User: The target is a bacterial 3-phosphoglycerate dehydrogenase: MKILICDKLDSFAIQELNKMGTCIDISSEENKSEILLEQIPDADLVFIRSATSIDKEVIDAGVNLKIIARCGVGLDNVDIIEATKRGIHVTNSPEANIISVAELTVGLIIAGARNLIQGNNSLKQKKWDRSALTGIELYEKTLGFVGFGRVARLVASRMQSFGMKIVFFDPYIDESTQNETKMELDELLQKSDVVSLHVVKNKETINLISKEKLSLMKQDAIIINTSRGGVVDESEVLRLVDNGKLFSAALDVYEQEPPEYTKQLTESDSITLPHLGASTREAQLKAGSDTVQNVVSILNGDFSSSVNAVDF

The starting design is a 67-residue minibinder: STSEFYNGMTIEEKMEFLSGKFVFYDDEYYVAIGKGSSPEVIEFYRERVEKVREMYLAAKEEKERLQ

This is the structural model for those sequences.
């Protein structure tokens, strides 16, 4: 079996791939696009991250190609349509970042409650505005989750150690495992001191936290979105922080990425990050190891991790 | 072999597998719209959402007939 490695993988992933076949690593080559086209005709497997595209030209040349393995979540750099037409499985690592996203979410809750970003910036402006930066204590406050999947559960576990009360809204999850209370969305918004969004993006979740839903939130509430852009009215969140209805907000994701750099966005006291949820060394390592495991499973006839198995 | 994999599942395993694919394709569909992906990519995911929904409903009906 010939294995083409187009982007750098960790040594453990390469060690496992060497047990499966002959690895050809082109990740350090300056003429990578040309070498990819030269090497792909004989390849059975190709491994990429974000820097390499597997487009129609590559797929057409890949006459022996069985699996395209994307070490990460995003699939924009893979021509899924052509791969599917050619009977080539595509697999990725959709859960590689869940710990990293949970940790960032915990950090954003604290940073929003204690004005960490604004406080740090104020000294760089030669200011000592302690009274203007008075925060809120999280102890015995209510943390409401909109969506209660794996990331949300990790955040909940960690924030319970801060003494927070956990409530959640999820139309598909009924069970509580750690003294969490299920609520309807409107009640959750009315009772929560901090609201954290953890939903997938679909017809039901686009603008789920609308302008009208945001109006239900408590005076001085905090809202955090590390899930998907467009699930909350982002412009209204920024407006509500600016007028003092919301104490703070944190956005790591946006309906358009990158967002339009309006005055509202660039001058907001809200915490706004450039989609950093998966940006850790550990998530990148897990993306590699998870994807290798998914390839092994597909080769052994377990197609659960194949993005496009339903088409074959 | 993908047919063998799917047909070898219990009805409950099929429904769980299809639910996971539905959630995945539905998310990718709306993400593709938000990124301004090509109409062909958007339609690719939309078609799979519907295909998996139909497969799920067929499995659910079979489960109900056996009960």
């Amino acid at each position: 079996m010939k294995i083409l490695i187009c982007d750098k993988l960790d040594s453990f992933a390469i060690q496992e791939l060497n047990k499966m076949g002959t690895c050809i690593d082109i990740s350090s080559e300056e003429n990578k696009s040309e070498i990819l086209l030269e090497q792909i005709p004989d390849a059975d497997l190709v491994f990429i991250r974000s820097a390499t595209s597997i487009d129609k030209e590559v797929i057409d040349a890949g006459v022996n190609l069985k699996i395209i393995a994307r070490c990460g979540v995003g699939l924009d750099n893979v021509d899924i349509i052509e791969a599917t037409k050619r009977g080539i499985h595509v697999t990725n690592s959709p859960e590689a970042n869940i710990i990293s996203v949970a940790e960032l979410t915990v950090g954003l809750i604290i940073a929003g409650a204690r004005n960490l970003i604004q406080g740090n910036n104020s000294l760089k402006q030669k200011k000592w505005d302690r009274s203007a930066l008075t925060g809120i204590e999280l102890y015995e406050k209510t943390l409401g989750f909109v969506g209660f999947g794996r990331v949300a559960r990790l955040v909940a576990s960690r924030m319970q150690s801060f003494g927070m009360k956990i409530v959640f809204f999820d139309p598909y999850i009924d069970e509580s495992t750690q003294n969490e209370t299920k609520m309807e969305l409107d009640e959750l918004l009315q009772k929560s001191d901090v609201v954290s969004l953890h939903v997938v993006k679909n017809k039901e979740t686009i603008n789920l936290i609308s302008k009208e839903k945001l109006s239900l939130m408590k005076q001085d509430a905090i809202i955090i979105n590390t899930s998907r852009g467009g699930v909350v009215d982002e412009s209204e969140v920024l407006r509500l922080v600016d007028n003092g209805k919301l104490f703070s907000a944190a956005l790591d994701v946006y309906e358009q990425e990158p967002p339009e750099y309006t005055k509202q966005l660039t001058e907001s006291d809200s915490i706004t990050l450039p989609h950093l949820g998966a940006s850790t060394r550990e998530a990148q390592l897990k993306a590699g190891s998870d994807t290798v495991q998914n390839v092994v499973s597909i080769l052994n006839g377990d197609f659960s991790s194949s993005v496009n198995a339903v088409d074959f | 072999s993908t047919s063998e994999f799917y047909n070898g599942m219990t009805i409950e395993e099929k429904m769980e597998f299809l639910s996971g694919k539905f959630v995945f394709y539905d998310d990718e569909y709306y993400v593709a719209i938000g990124k301004g992906s090509s109409p062909e990519v958007i339609e690719f995911y939309r078609e799979r959402v519907e295909k998996v929904r139909e497969m799920y409903l067929a499995a659910k009906e079979e489960k109900e007939r056996l009960q």

Where do they meet?

Expert: The site spans the target's tail, G301 to F312, a loop around K201, and a patch from L75 to H89, with R228, E255 and Q256 also taking part. Residues numbered up to 67 here are the binder's. Every structure and every verdict on binding is computed, not measured.

User: How does S1->G + F5->Y compare with the start?

Expert: It probably underperforms. The binder's first residue grazes target F303 either way. In helix 1, Y5 keeps the ring against target D302 and F303 and hydrogen-bonds to D302, but loses S304. The hydroxyl may shift the ring, though neither swap is isolated.

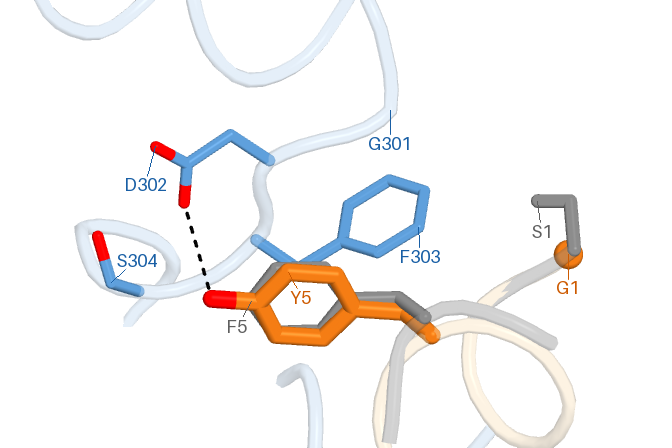
F5->Y + S1->G beside target G301 to S304, with old side chains gray, new ones orange and target residues blue. The close-ups each come from a single predicted structure, whose polar contacts are dashed; a bond that most other predictions lack is treated as absent in the text.

User: Does F5->L + D27->E enhance binding?

Expert: No, predicted binding is greatly diminished, with no reliable placement for the binder. Leucine removes F5's ring, while glutamate lengthens helix 2's D27, which hydrogen-bonds to the target's K201 backbone and pairs with R228. Either could be responsible.

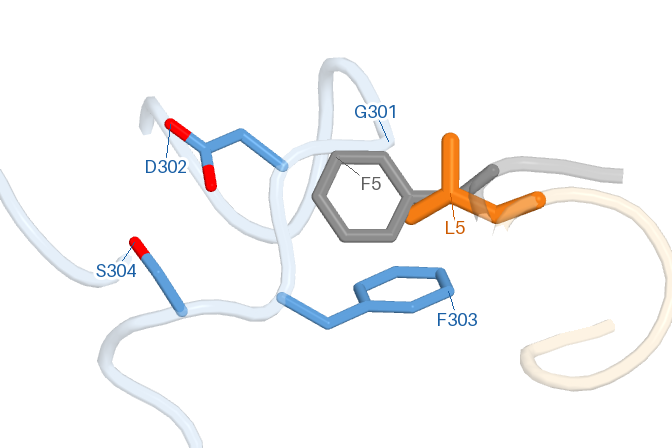
F5->L with target G301 to S304.

User: Does T2->A make a weaker binder?

Expert: It is predicted to be stronger, in fact, and becomes the best design so far. In helix 1, A2 gives up threonine's hydrogen bond to the target's F312 backbone, keeps touching F303 and F312, and adds A309. A small, helix-friendly methyl may suit these nonpolar neighbors better.

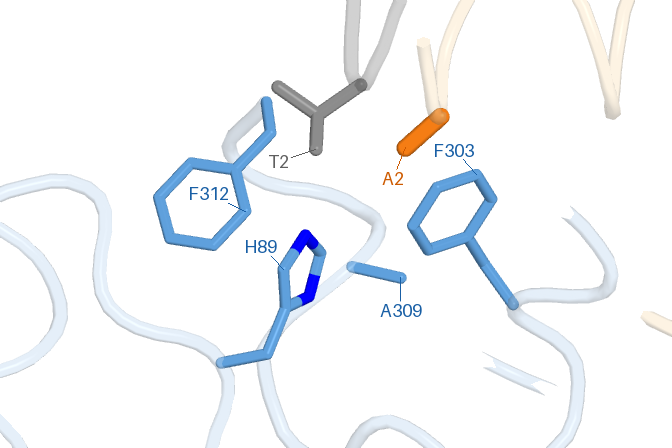
T2->A with target H89, F303, A309 and F312.

User: After F5->E + K35->P, does the binder attach better?

Expert: No, it is expected to attach far less well, and its position becomes uncertain. Glutamate puts negative charge near target D302. Proline removes K35's salt bridge to target D76 and may distort helix 2. The blame cannot be divided.

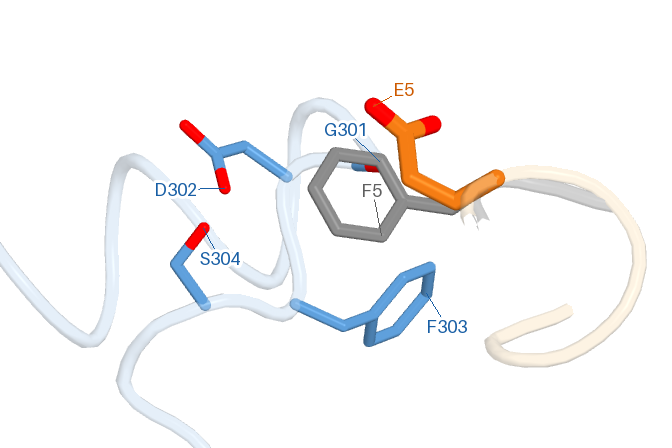
F5->E laid onto the earlier pose, with target G301 to S304.

User: Would F44->Y be an upgrade?

Expert: More of a wash, by prediction, so F44 stays. Both rings, on helix 3, rest against target I80, I81 and T84. Tyrosine adds a hydrogen bond to T84, and binder K51 gains a salt bridge to target D311, without evident benefit.

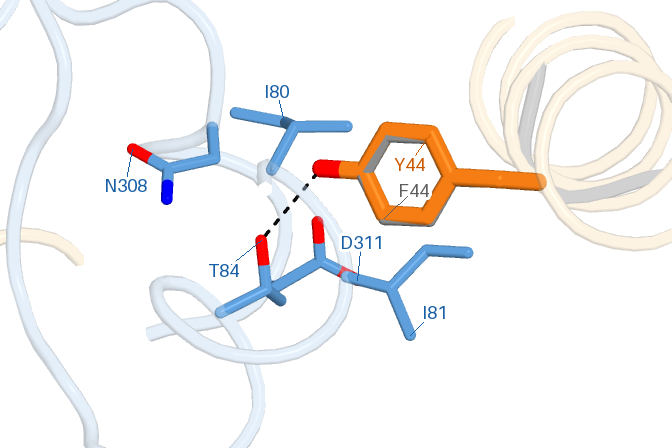
F44->Y, with the old binder laid onto the new pose, near target I80, I81 and T84.

User: How does I11->P + D26->E fare?

Expert: It probably outperforms the best design so far, and both swaps carry forward. In helix 2, the longer E26 reaches target N202, where D26 has no stable contact in the preceding design. Position 11 has no lasting contact either way, and A2 loses target A309. The extra reach may help, or proline may steady the start of the helix.

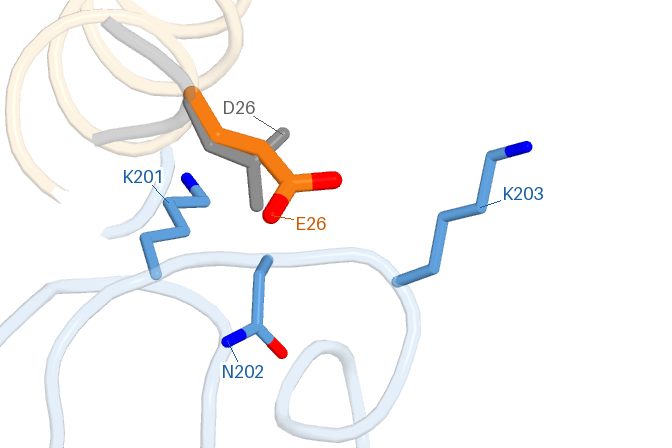
D26->E, with the old binder laid onto the new pose, near target K201 to K203.

User: Is binding enhanced by A2->L?

Expert: No, the prediction has it diminished. Leucine keeps target F303 and F312 and regains A309, so the contacts alone do not explain the drop. Its bulk may crowd this spot.

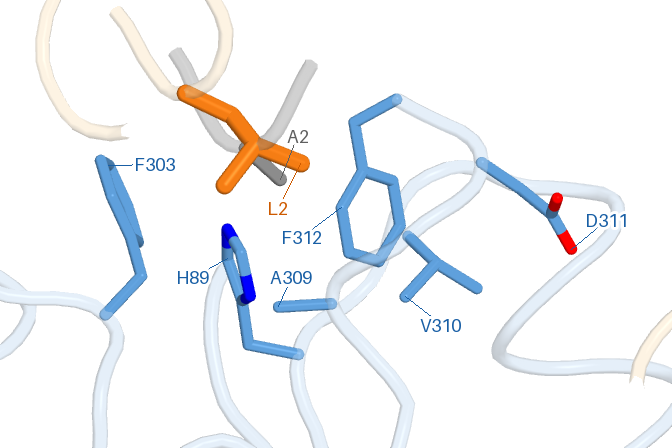
A2->L with target F303, A309 and F312.

User: Does E40->H weaken binding?

Expert: Yes, the modelled binding is weaker. On helix 3, E40 only brushes target I81, while histidine sits against it. That closer contact does not account for the loss.

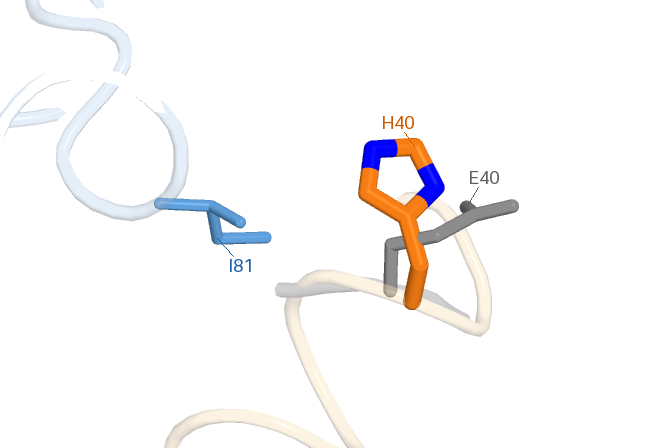
E40->H with target I81.

User: Does it attach better with K21->R?

Expert: No, less well, according to the prediction. From helix 2, K21 hydrogen-bonds to the target backbone at S304 and S306. Arginine keeps the charge but only skims those residues, V307 and V310. Its broad, flat tip probably fits where lysine's compact amine sits only poorly.

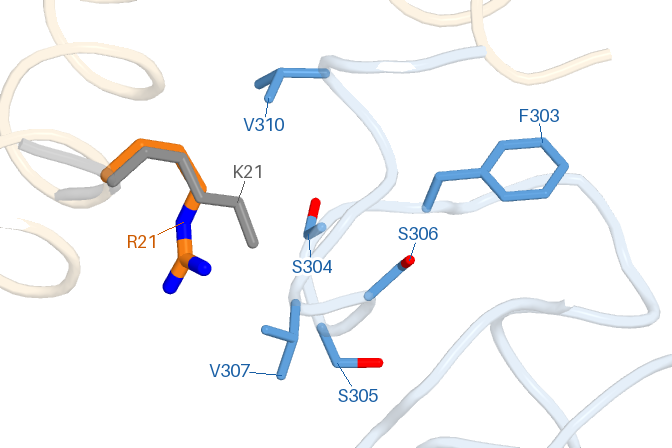
K21->R with target F303 to V307 and V310.

User: Suppose Y30->Q + G34->Q goes in. An upgrade?

Expert: No, a predicted downgrade. Both sit in helix 2. Y30 lies across target K201, N202, K203 and I206, whereas Q30 keeps only N202. G34 just grazes target E255 and Q256, while Q34 touches and hydrogen-bonds to K201. Binder V23 also loses target V200, and D27 its K201 backbone bond. The missing ring or the added bulk could be unsettling this loop contact.

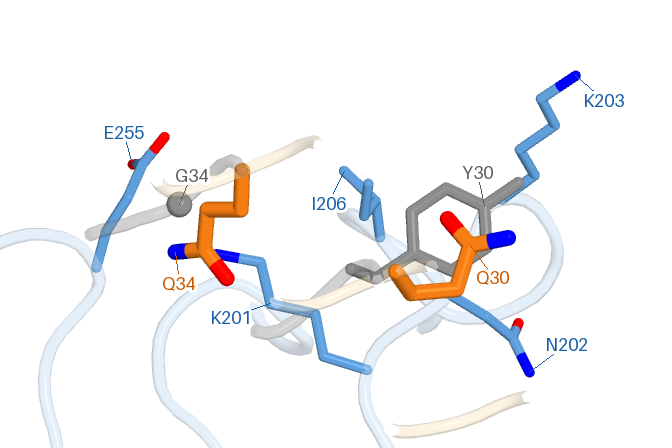
Y30->Q + G34->Q with target K201 to K203, I206 and E255.

User: How does G34->L + E40->Q compare?

Expert: It probably underperforms by a wide margin. L34 only grazes target K201 and I206, and Q40 loses the faint touch on I81. Binder F17 gains target V310, but Y30 loses K201. A side chain at 34 again accompanies disturbed K201 contacts, suggesting crowding, though position 40 may contribute.

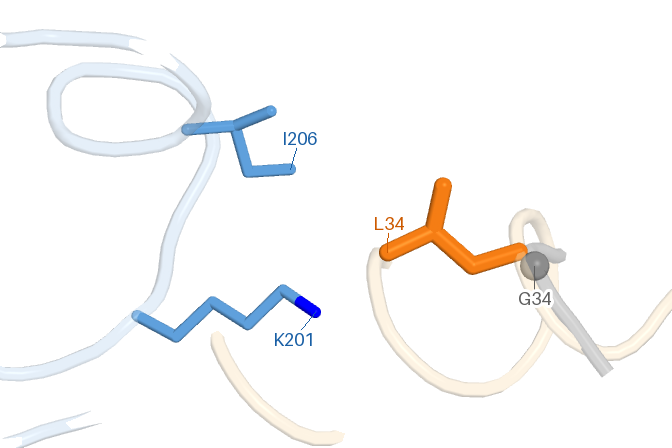
G34->L, with the old binder laid onto the new pose, near target K201 and I206.

User: Does F5->L alone enhance binding?

Expert: No, computed binding is sharply diminished. Leucine keeps target D302 but loses F303, so being hydrophobic seems insufficient without the ring's shape and reach. This swap could explain much of the earlier drop with D27->E, leaving that partner's effect unknown.

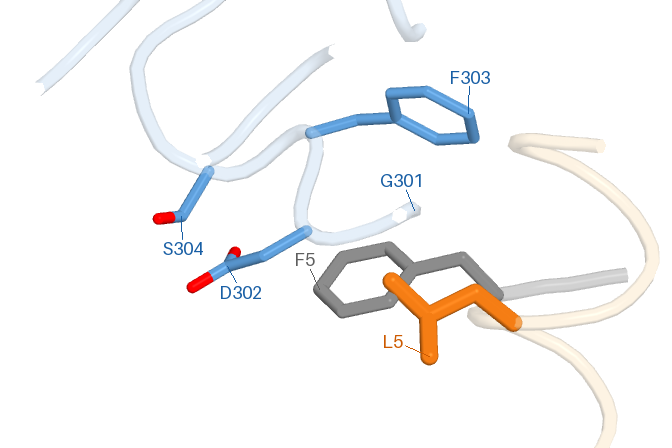
F5->L with target G301 to S304.

User: Is V52->S a weaker binder?

Expert: Yes, it is predicted to be weaker. V52, in helix 3, meets target V310, and the smaller, polar serine lets go. Binder Y25 gains contact with target V307, which apparently cannot replace that hydrophobic pairing.

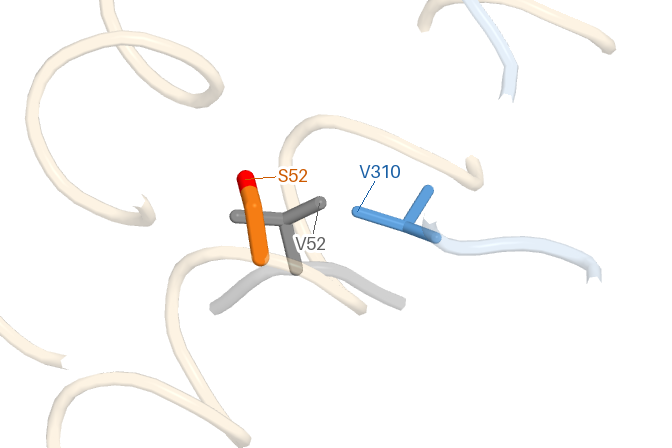
V52->S with target V310.

User: Does A2->G attach better?

Expert: No, it is expected to attach less well. Without the methyl, position 2 hardly reaches target F303 and F312, although binder F17 picks up A309. Glycine may also loosen helix 1. With threonine and leucine trailing too, alanine looks the best fit of those tried.

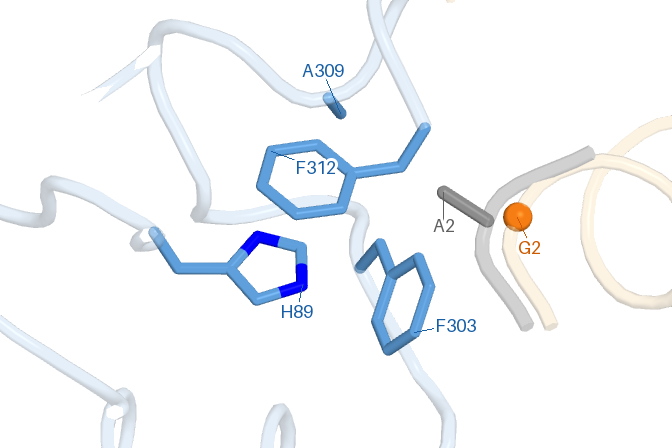
A2->G with target H89, F303, A309 and F312.

User: Would R48->Y be an upgrade?

Expert: No, a large predicted downgrade. Helix 3 trades R48's salt bridge to target D311 for a ring against N308 and V310. Binder M55 gains V310, but K51 loses its hydrogen bond to that residue's backbone. Nonpolar contact seems a poor substitute for these polar links.

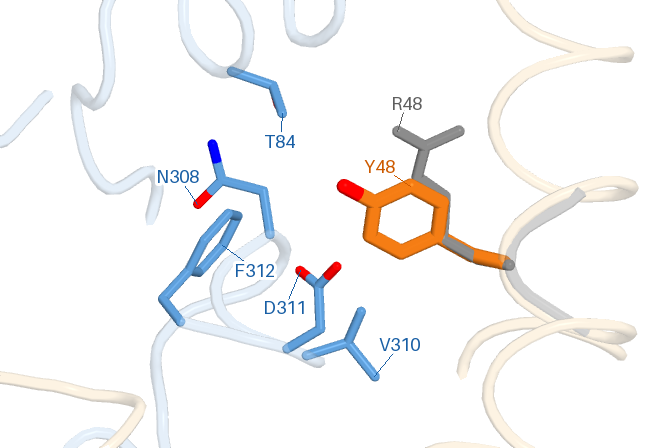
R48->Y with target N308, V310 and D311.

User: How does K51->F compare?

Expert: It probably underperforms. One helical turn from R48, K51 hydrogen-bonds to the target's V310 backbone and pairs with D311. Phenylalanine leans on V310 but can make neither bond, again suggesting that this spot prefers positive charge.

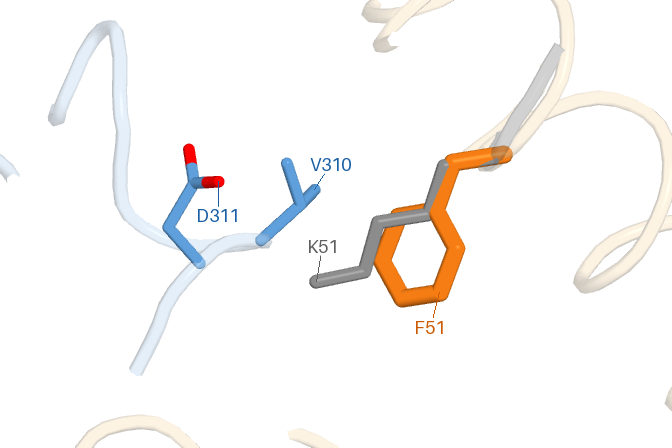
K51->F with target V310 and D311.

User: Is binding enhanced by F44->W?

Expert: Yes, predicted binding is enhanced, and the swap is kept. Tryptophan retains target I80 and I81 and exchanges T84 for N308. Its larger ring system may help by spanning from the target's helix to its tail, a contact neither phenylalanine nor tyrosine makes.

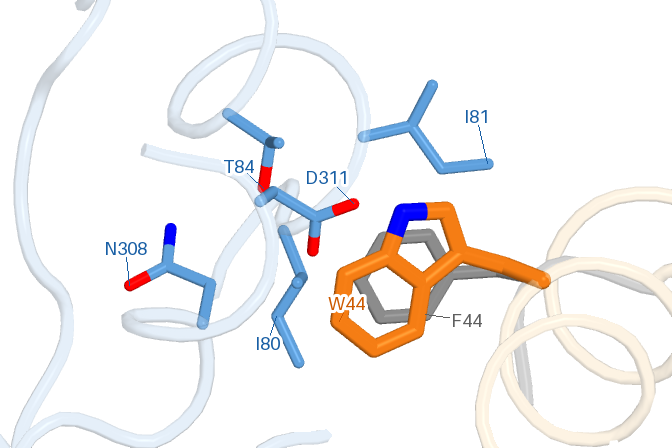
F44->W with target I80, I81, T84, N308 and D311.

User: Which design is best overall?

Expert: The one carrying T2->A + I11->P + D26->E + F44->W, predicted to bind far better than the start, with a confidently modelled interface: SASEFYNGMTPEEKMEFLSGKFVFYEDEYYVAIGKGSSPEVIEWYRERVEKVREMYLAAKEEKERLQ

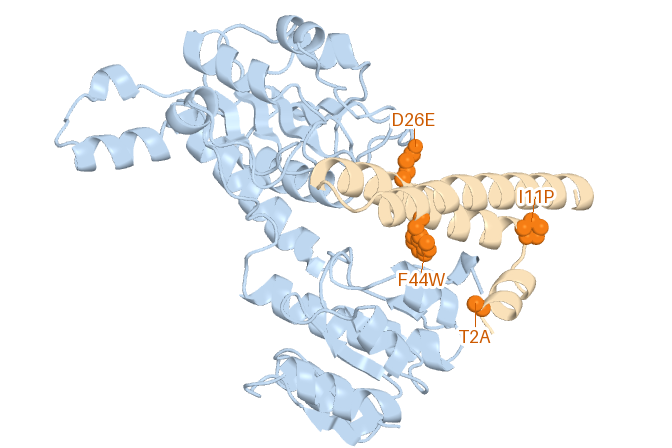
The final complex, with the target pale blue, the binder pale orange and side chains that differ from the start as orange spheres.

User: What does this target want from a binder?

Expert: Along the target's tail, the predictions favor alanine at binder position 2 against F303 and F312, phenylalanine at 5 beside F303, and lysine at 21 for the S304 and S306 backbone. They favor positive residues at 48 and 51 facing D311, hydrophobic valine at 52 against V310, and tryptophan at 44 spanning I80, I81 and N308.

Around the target's K201 loop, the favored set is E26, D27, Y30 and G34, with K35 pairing with target D76 and P11 off the interface, though all are tested only in combinations. Binder F17, F24 and Y25 along the tail, and V23 against target V200, also make contact but are never varied.

The predictions discourage bulk or glycine at 2, leucine at 5, arginine at 21, histidine at 40, serine at 52, rings in place of the charges at 48 and 51, and, less certainly, large side chains at 34.